Single-residue changes in a minibinder against a CENP-V/GFA domain protein

The target is a CENP-V/GFA domain-containing protein from the fungal group Marasmiineae. Its binding site consists mostly of loops, with several strand residues also taking part.

Target sequence: MSTAVSSPTPAAQAEIVRRGTCLCKSIQFEVKGDPVHYTVCYCKNCQKASGSGFMMNVWFQDENYIMKTGEDVLKVFYDTNTNSGRPLARYFCSNCGSNVYLRQSPELPRSDVYIVQGPMIEGSEVWLPRRELNLQSKFGFIGHLETRPKEKKSSL

The starting design is a helical minibinder of 93 residues: GESWPTRARRRLEEIGARIKAGEAMTALEFQIVRYVLMSVVEAGARAEARRAAGEELTESDEDALEIPRAEIEEAARILYRDFPDLVELVRRQ

A model of the two together, with the target as the first chain:
């Protein structure tokens, strides 16, 4: 992808827009382009929030996340007991319970992202996570997870 | 867009006004002051000191240094000069 995409006019290429919805589709949004980061988190809070072994956290800059409908059923839970000690805003649909995205505290230097839950995004199966977080809490029955190779930074 | 230290100042002003009005600091407010703002400033200052001393940087140090030095310094001034009462309050915990 990265080396094969170095065309001479990248600014002329159209961004892909993908639709996202919660389970009941009351909340609908769009994301533009590819995510800037993708992590899988095994921490206990993510396990409880998802009801599964992990959360799929797909990061988009603010300008690439567009809320379309459902703001009236979008609620937030401020998770203040995290491994980092930093509070995390967990946004969910109050009609169906779907976790839609996370937000970091606006007081953080990099609070300008929507950390969208991957299954909410149509077509998200084409992306690979870059990192696995909190491996100490990973359930033993979950096998090896395919991840994106780390970018080489000293090939210069 | 609004700079990170400006967002931090606004939040600290809101918290400070509540405390001055006699309201108790919430768990969220405590976490913002202690684990968001103070922690980021402390990590940035430590990473800068290690770099200046020529010490080996950890991955956390490298992440901290992605924040512009001027922003870390401004946030430190806001926290420790402009809102020392809030800093002292969370340190008593």
């Amino acid at each position: 992808m990265s080396t094969a995409v170095s065309s001479p006019t990248p600014a002329a290429q159209a961004e892909i827009v993908r639709r996202g919805t919660c389970l009941c589709k009351s909340i609908q949004f769009e994301v533009k382009g590819d995510p800037v980061h993708y992590t899988v988190c095994y921490c206990k809070n993510c396990q409880k929030a998802s009801g599964s072994g992990f959360m799929m956290n797909v990061w988009f800059q603010d300008e690439n996340y567009i809320m379309k409908t459902g703001e009236d059923v979008l609620k937030v839970f401020y998770d203040t007991n995290t491994n980092s000690g930093r509070p995390l805003a967990r946004y969910f649909c109050s009609n169906c319970g779907s976790n839609v995205y996370l937000r970091q505290s606006p007081e953080l230097p990099r609070s300008d992202v929507y950390i969208v839950q991957g299954p909410m995004i149509e077509g998200s199966e084409v992306w690979l996570p870059r990192r696995e977080l909190n491996l100490q809490s990973k359930f033993g029955f979950i096998g090896h997870l395919e991840t994106r190779p780390k970018e080489k930074k000293s090939s210069l | 867009g609004e700079s990170w230290p400006t967002r931090a100042r606004r939040r600290l002003e809101e918290i400070g006004a509540r405390i001055k009005a006699g309201e108790a600091m919430t768990a969220l407010e405590f976490q913002i002051v202690r684990y968001v703002l103070m922690s980021v400033v402390e990590a940035g200052a430590r990473a800068e000191a290690r770099r200046a001393a020529g010490e080996e940087l950890t991955e956390s140090d490298e992440d901290a240094l992605e924040i512009p030095r001027a922003e870390i310094e401004e946030a430190a001034r806001i926290l420790y000069r402009d809102f020392p009462d809030l800093v002292e309050l969370v340190r008593r915990q």

All structures and binding outcomes come from computation, and none has been checked by experiment. Each design makes one change to the binder and is compared with its parent, the best design up to that point.

(1) R11→D reverses a charge on helix 1, where the arginine lies against target E107 and forms a salt bridge with it. The change is predicted to weaken binding and is not kept. The variant cannot be placed reliably on the target, so its contacts are unknown, but repulsion between the aspartate and E107 is a likely cause.

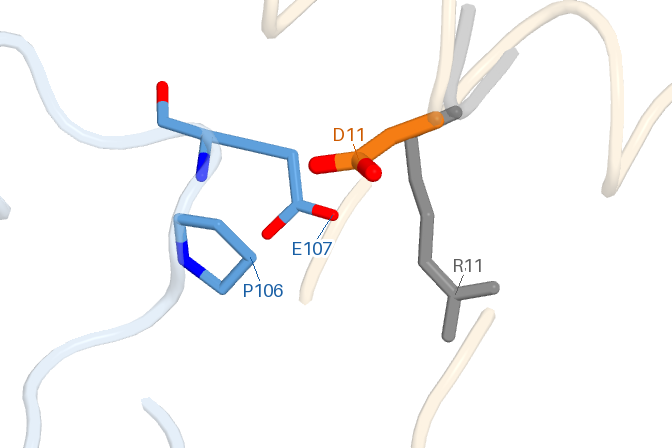
R11→D overlaid on the parent's pose near target P106 and E107, with the old side chain gray, the new one orange and target residues blue. Only one of the repeated predictions is pictured each time, with dashes for its possible hydrogen bonds; a bond that most other predictions lack is treated as absent in the text.

(2) R7→Y replaces a helix 1 arginine that hydrogen-bonds to target S111 and to the backbone of P106 and L108. The result is a predicted loss, and the starting design remains the parent. Again, no dependable pose emerges. A tyrosine hydroxyl probably cannot reproduce the spread of hydrogen bonds that arginine offers this loop.

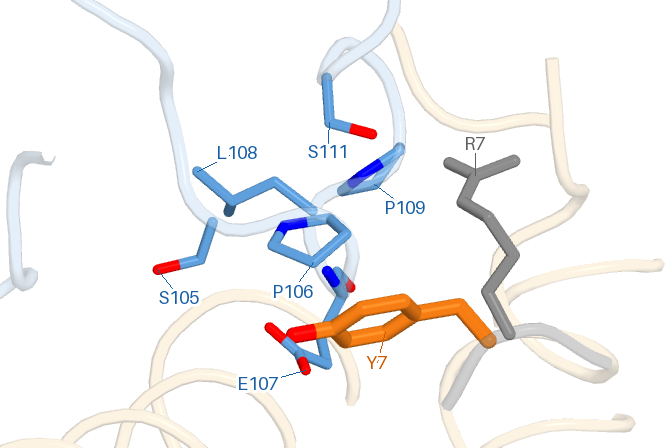
R7→Y overlaid on the parent's pose, with target S105 through P109 and S111.

(3) A43→G removes a methyl group from helix 2, at a position with no persistent target contact. A large predicted gain makes this design the new parent. The glycine makes no lasting contact either, but the interface shifts elsewhere. Binder A8 now meets target E107, binder I32 meets S105, and binder Y35 hydrogen-bonds to R86. Meanwhile, binder R7 loses its bond to the target L108 backbone, and binder V36 loses contact with R86 and P87. Glycine may let the helices settle differently, though no local contact explains the gain.

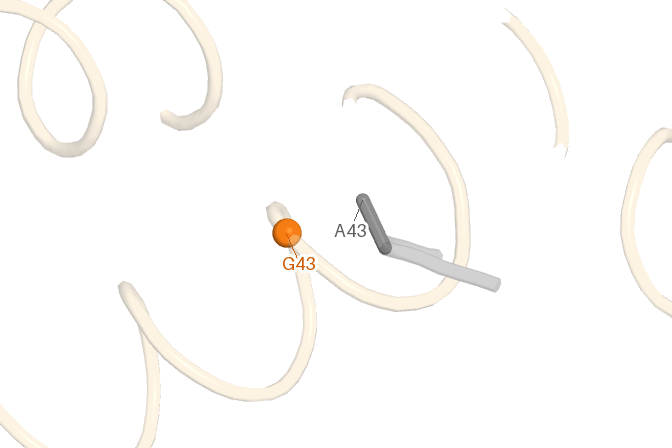
A43→G, with no target residue near enough to be drawn.

(4) A8→L enlarges a helix 1 side chain that rests against target E107. This is predicted to strengthen binding, and the change is carried forward. Leucine touches the same glutamate and plausibly covers more of its nonpolar stem than alanine can.

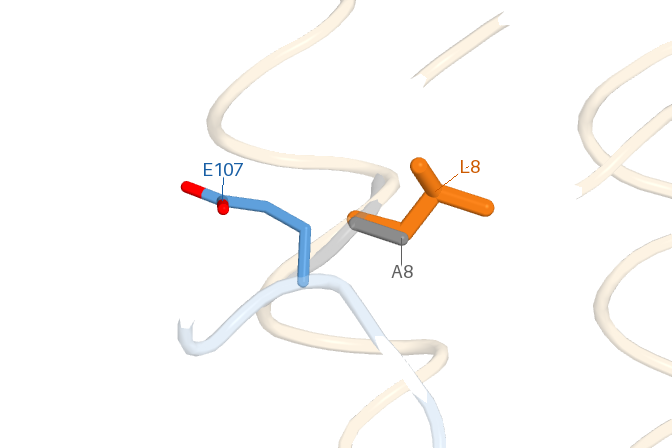
A8→L beside target E107.

(5) V36→M lengthens a helix 2 residue that only grazes target E107 and L108. The design shows a predicted loss, so valine stays. Methionine lies against target L108 and P109, while binder L28 gains contact with T80 and binder I32 parts from S105. The longer side chain may push helix 2 out of a more favorable position.

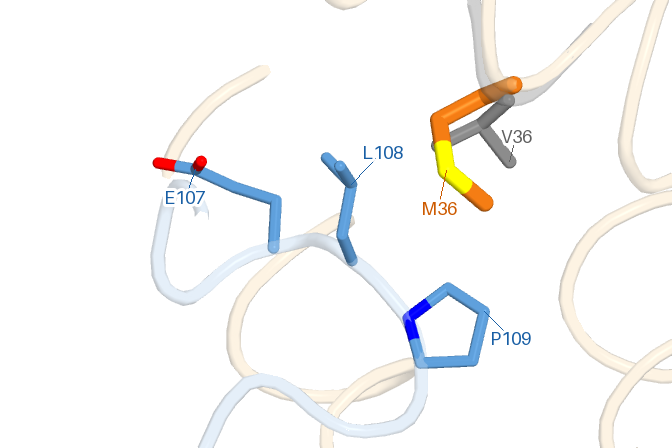
V36→M with target E107, L108 and P109.

(6) W4→R puts a charged residue in place of the helix 1 tryptophan that spans target E107, L108 and P109. The change is predicted to weaken binding and is dropped. Arginine retains the P109 contact and forms a salt bridge with target D112. Binder R7 trades its hydrogen bond to S111 for contact with E107 and its own bridge to D112, and binder L28 reaches T80. The new charge pairs apparently do not make up for the broad surface of the ring.

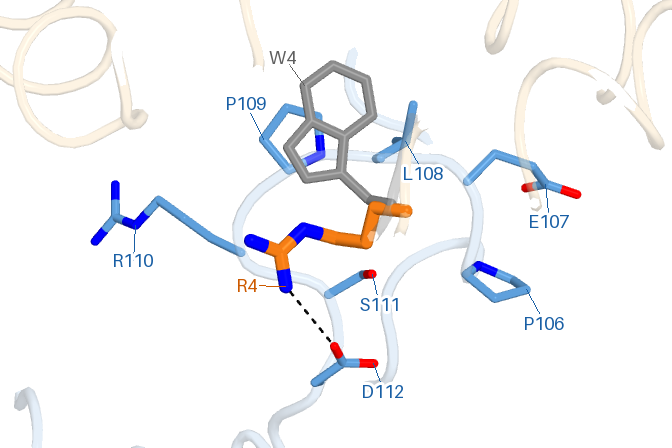
W4→R alongside target residues P106 through D112.

(7) I72→T places a smaller, polar residue on helix 4, where the isoleucine has no consistent contact with the target. Predicted binding is essentially unchanged, and the parent stands. Threonine does not engage the target either, which probably accounts for the tolerance.

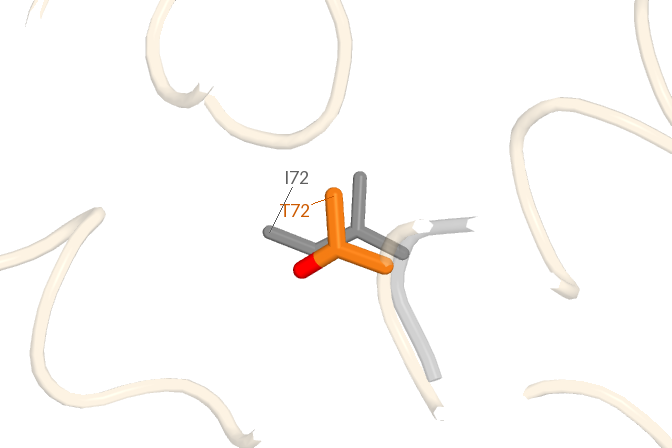
I72→T, with no target residue within drawing range.

(8) Q31→A shortens a helix 2 residue that sits against target P87. The outcome is a predicted gain, and the alanine joins G43 and L8 in the parent. It contacts both T80 and P87 of the target, and binder L28 also meets T80. The small side chain seems to let this part of the helix fit more closely against the target loop.

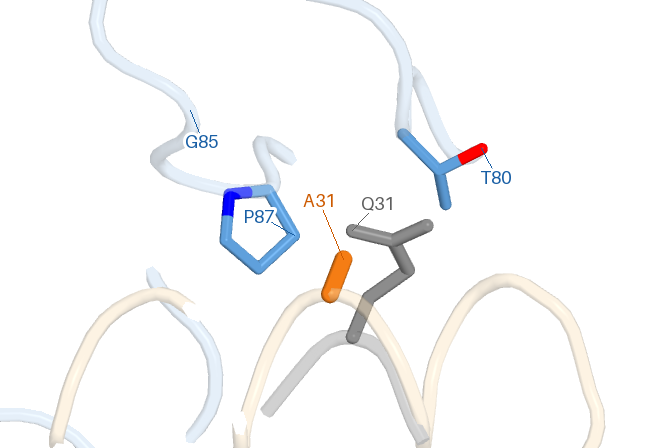
Q31→A with target T80, G85 and P87.

(9) S39→N alters a helix 2 serine in marginal contact with target S84. There is no clear predicted difference, so serine is retained. Asparagine adds a hydrogen bond to the S84 backbone, but the cost of taking these polar groups out of water may cancel the benefit.

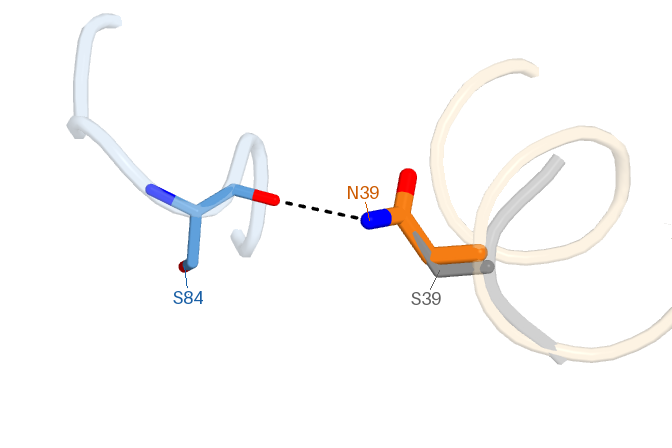
S39→N next to target S84.

(10) Y35→I replaces the helix 2 tyrosine that covers target G85, R86, P87 and L108 and hydrogen-bonds to R86. A predicted loss follows, leaving the parent as it is. Isoleucine still touches G85, R86 and L108 but gives up P87 and the hydrogen bond. Both the ring's reach and its hydroxyl may matter, and this change does not separate them.

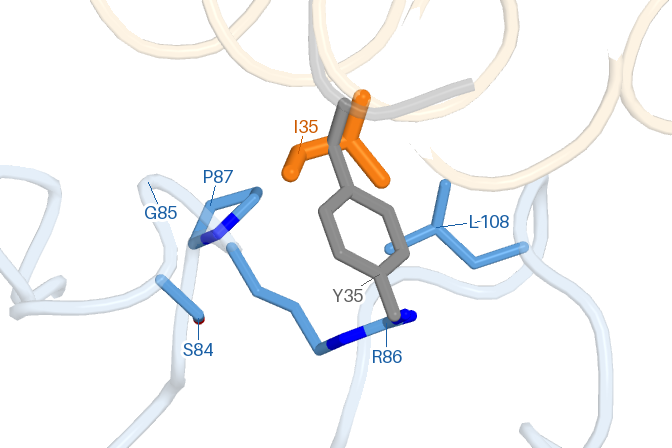
Y35→I with target S84 through P87 and L108.

(11) R11→A truncates the helix 1 arginine that rests on target E107 and pairs with its charge. Predicted binding stays about level, and the parent keeps arginine. Alanine still touches E107, so the salt bridge appears dispensable in this parent. The loss with aspartate in design 1 may therefore reflect the added negative charge more than the missing bridge, although the two parents differ.

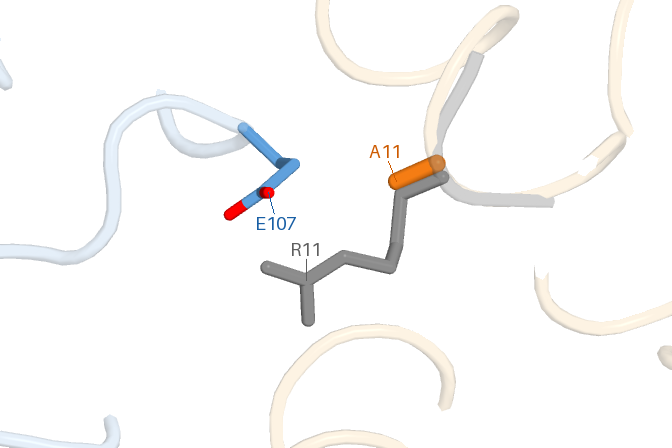
R11→A beside target E107.

(12) W4→M exchanges the tryptophan lying across target E107, L108 and P109 for a flexible nonpolar side chain. The predicted loss is large, and the change is discarded. Methionine keeps L108 and P109 but no longer reaches E107. Hydrophobic character alone seems insufficient here, though the contacts do not fully explain the size of the loss.

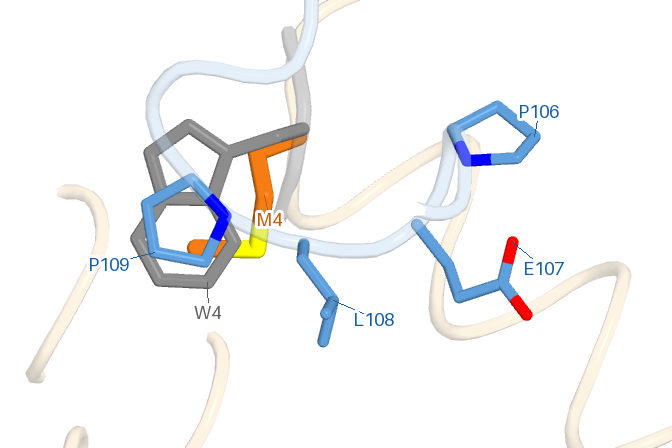
W4→M with target P106 through P109.

(13) D63→Y removes a helix 3 aspartate that forms salt bridges with target R86 and R131. The predicted effect is roughly neutral, and the change is not adopted. Tyrosine lies against target R86 and R110 and hydrogen-bonds to Q104, which may offset the lost charge pairs.

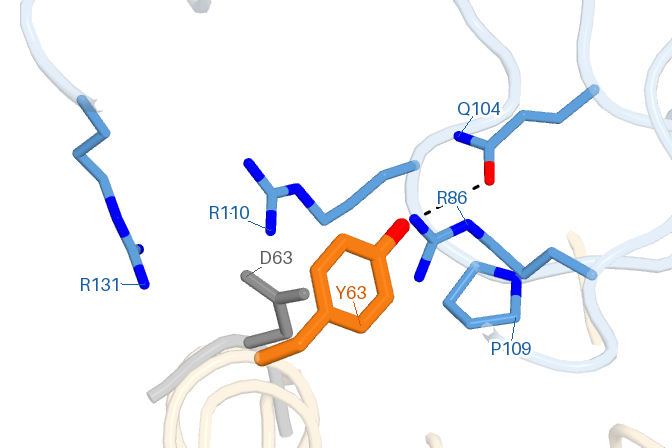
D63→Y among target R86, Q104, P109, R110 and R131.

(14) W4→K introduces a lysine where the tryptophan contacts target E107, L108 and P109. This is predicted to weaken binding, so tryptophan remains. Lysine touches target L108 and S111 and pairs with D112. As in design 6, binder R7 leaves its S111 hydrogen bond for E107 and D112. Partial compensation from D112 could explain why both basic residues fare less poorly than methionine.

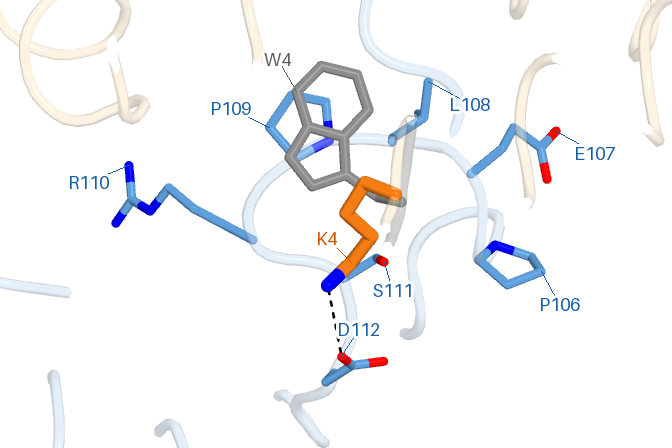
W4→K alongside target residues P106 through D112.

(15) L8→R places a positive charge where the helix 1 leucine lies against target E107. The design suffers a large predicted loss and is set aside. Arginine contacts E107 without forming a salt bridge. Binder W4 loses E107 and binder I32 loses S105, although binder D63 gains a bridge to target R110. A long cation so near the binder's own R7 and R11 may disturb the surrounding packing.

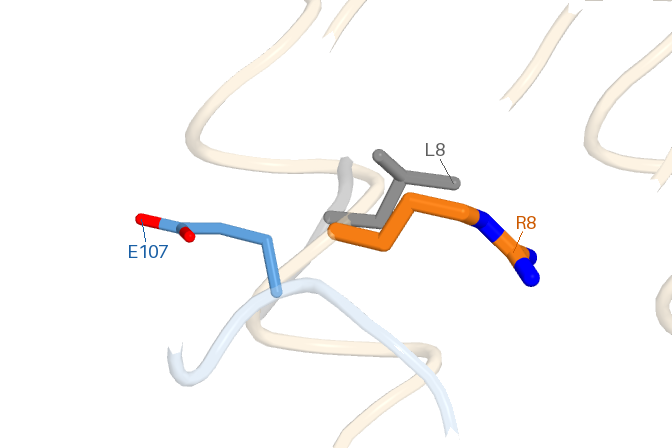
L8→R next to target E107.

(16) W4→T substitutes a small, branched residue for the ring that covers target E107, L108 and P109. Binding is predicted to weaken, and the parent is retained. Threonine reaches only L108, consistent with a need for broad coverage of this loop. The contacts do not explain why it costs less than methionine.

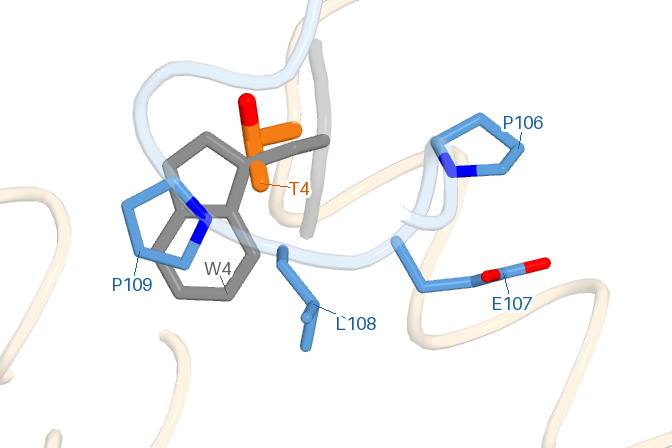
W4→T with target P106 through P109.

The best design overall is design 8, which carries A8→L/Q31→A/A43→G. It shows a large predicted gain over the start, and its interface is modelled with confidence.

Final sequence: GESWPTRLRRRLEEIGARIKAGEAMTALEFAIVRYVLMSVVEGGARAEARRAAGEELTESDEDALEIPRAEIEEAARILYRDFPDLVELVRRQ

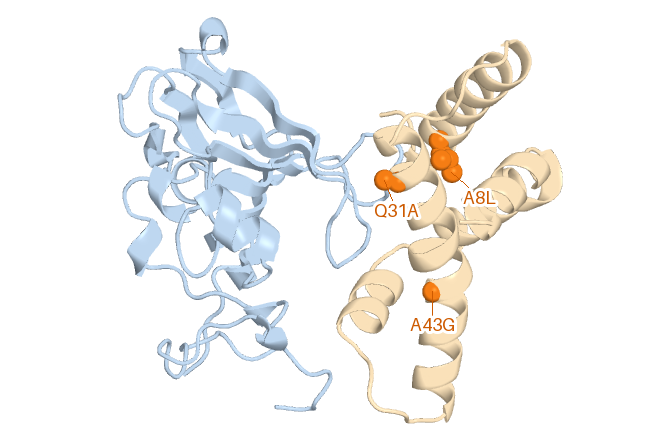
The final complex, with the target pale blue, the binder pale orange and side chains that differ from the start shown as orange spheres.

The predictions favor a binder whose first helix covers the target loop from P106 to S111. They prefer tryptophan at binder position 4 to span E107 through P109, arginine at 7 to hydrogen-bond to S111 and the P106 backbone, and leucine at 8 against E107. On helix 2 they favor a small alanine at 31 against target T80 and P87, tyrosine at 35 across G85 through P87 and L108, and a compact valine at 36. Glycine at 43 gives the largest predicted gain, apparently by an indirect route. Binder L28, I32, V40, E59, E66 and I67 also contact the target, but their preferences are untested.

The changes to avoid, by the same predictions, are basic or smaller residues at binder position 4, tyrosine at 7, arginine at 8, aspartate at 11, methionine at 36 and isoleucine at 35. Alanine at 11, asparagine at 39, tyrosine at 63 and threonine at 72 are each tolerated. Overall, the modelled interface rewards close packing and the existing hydrogen bonds of R7 and Y35 more consistently than added salt bridges.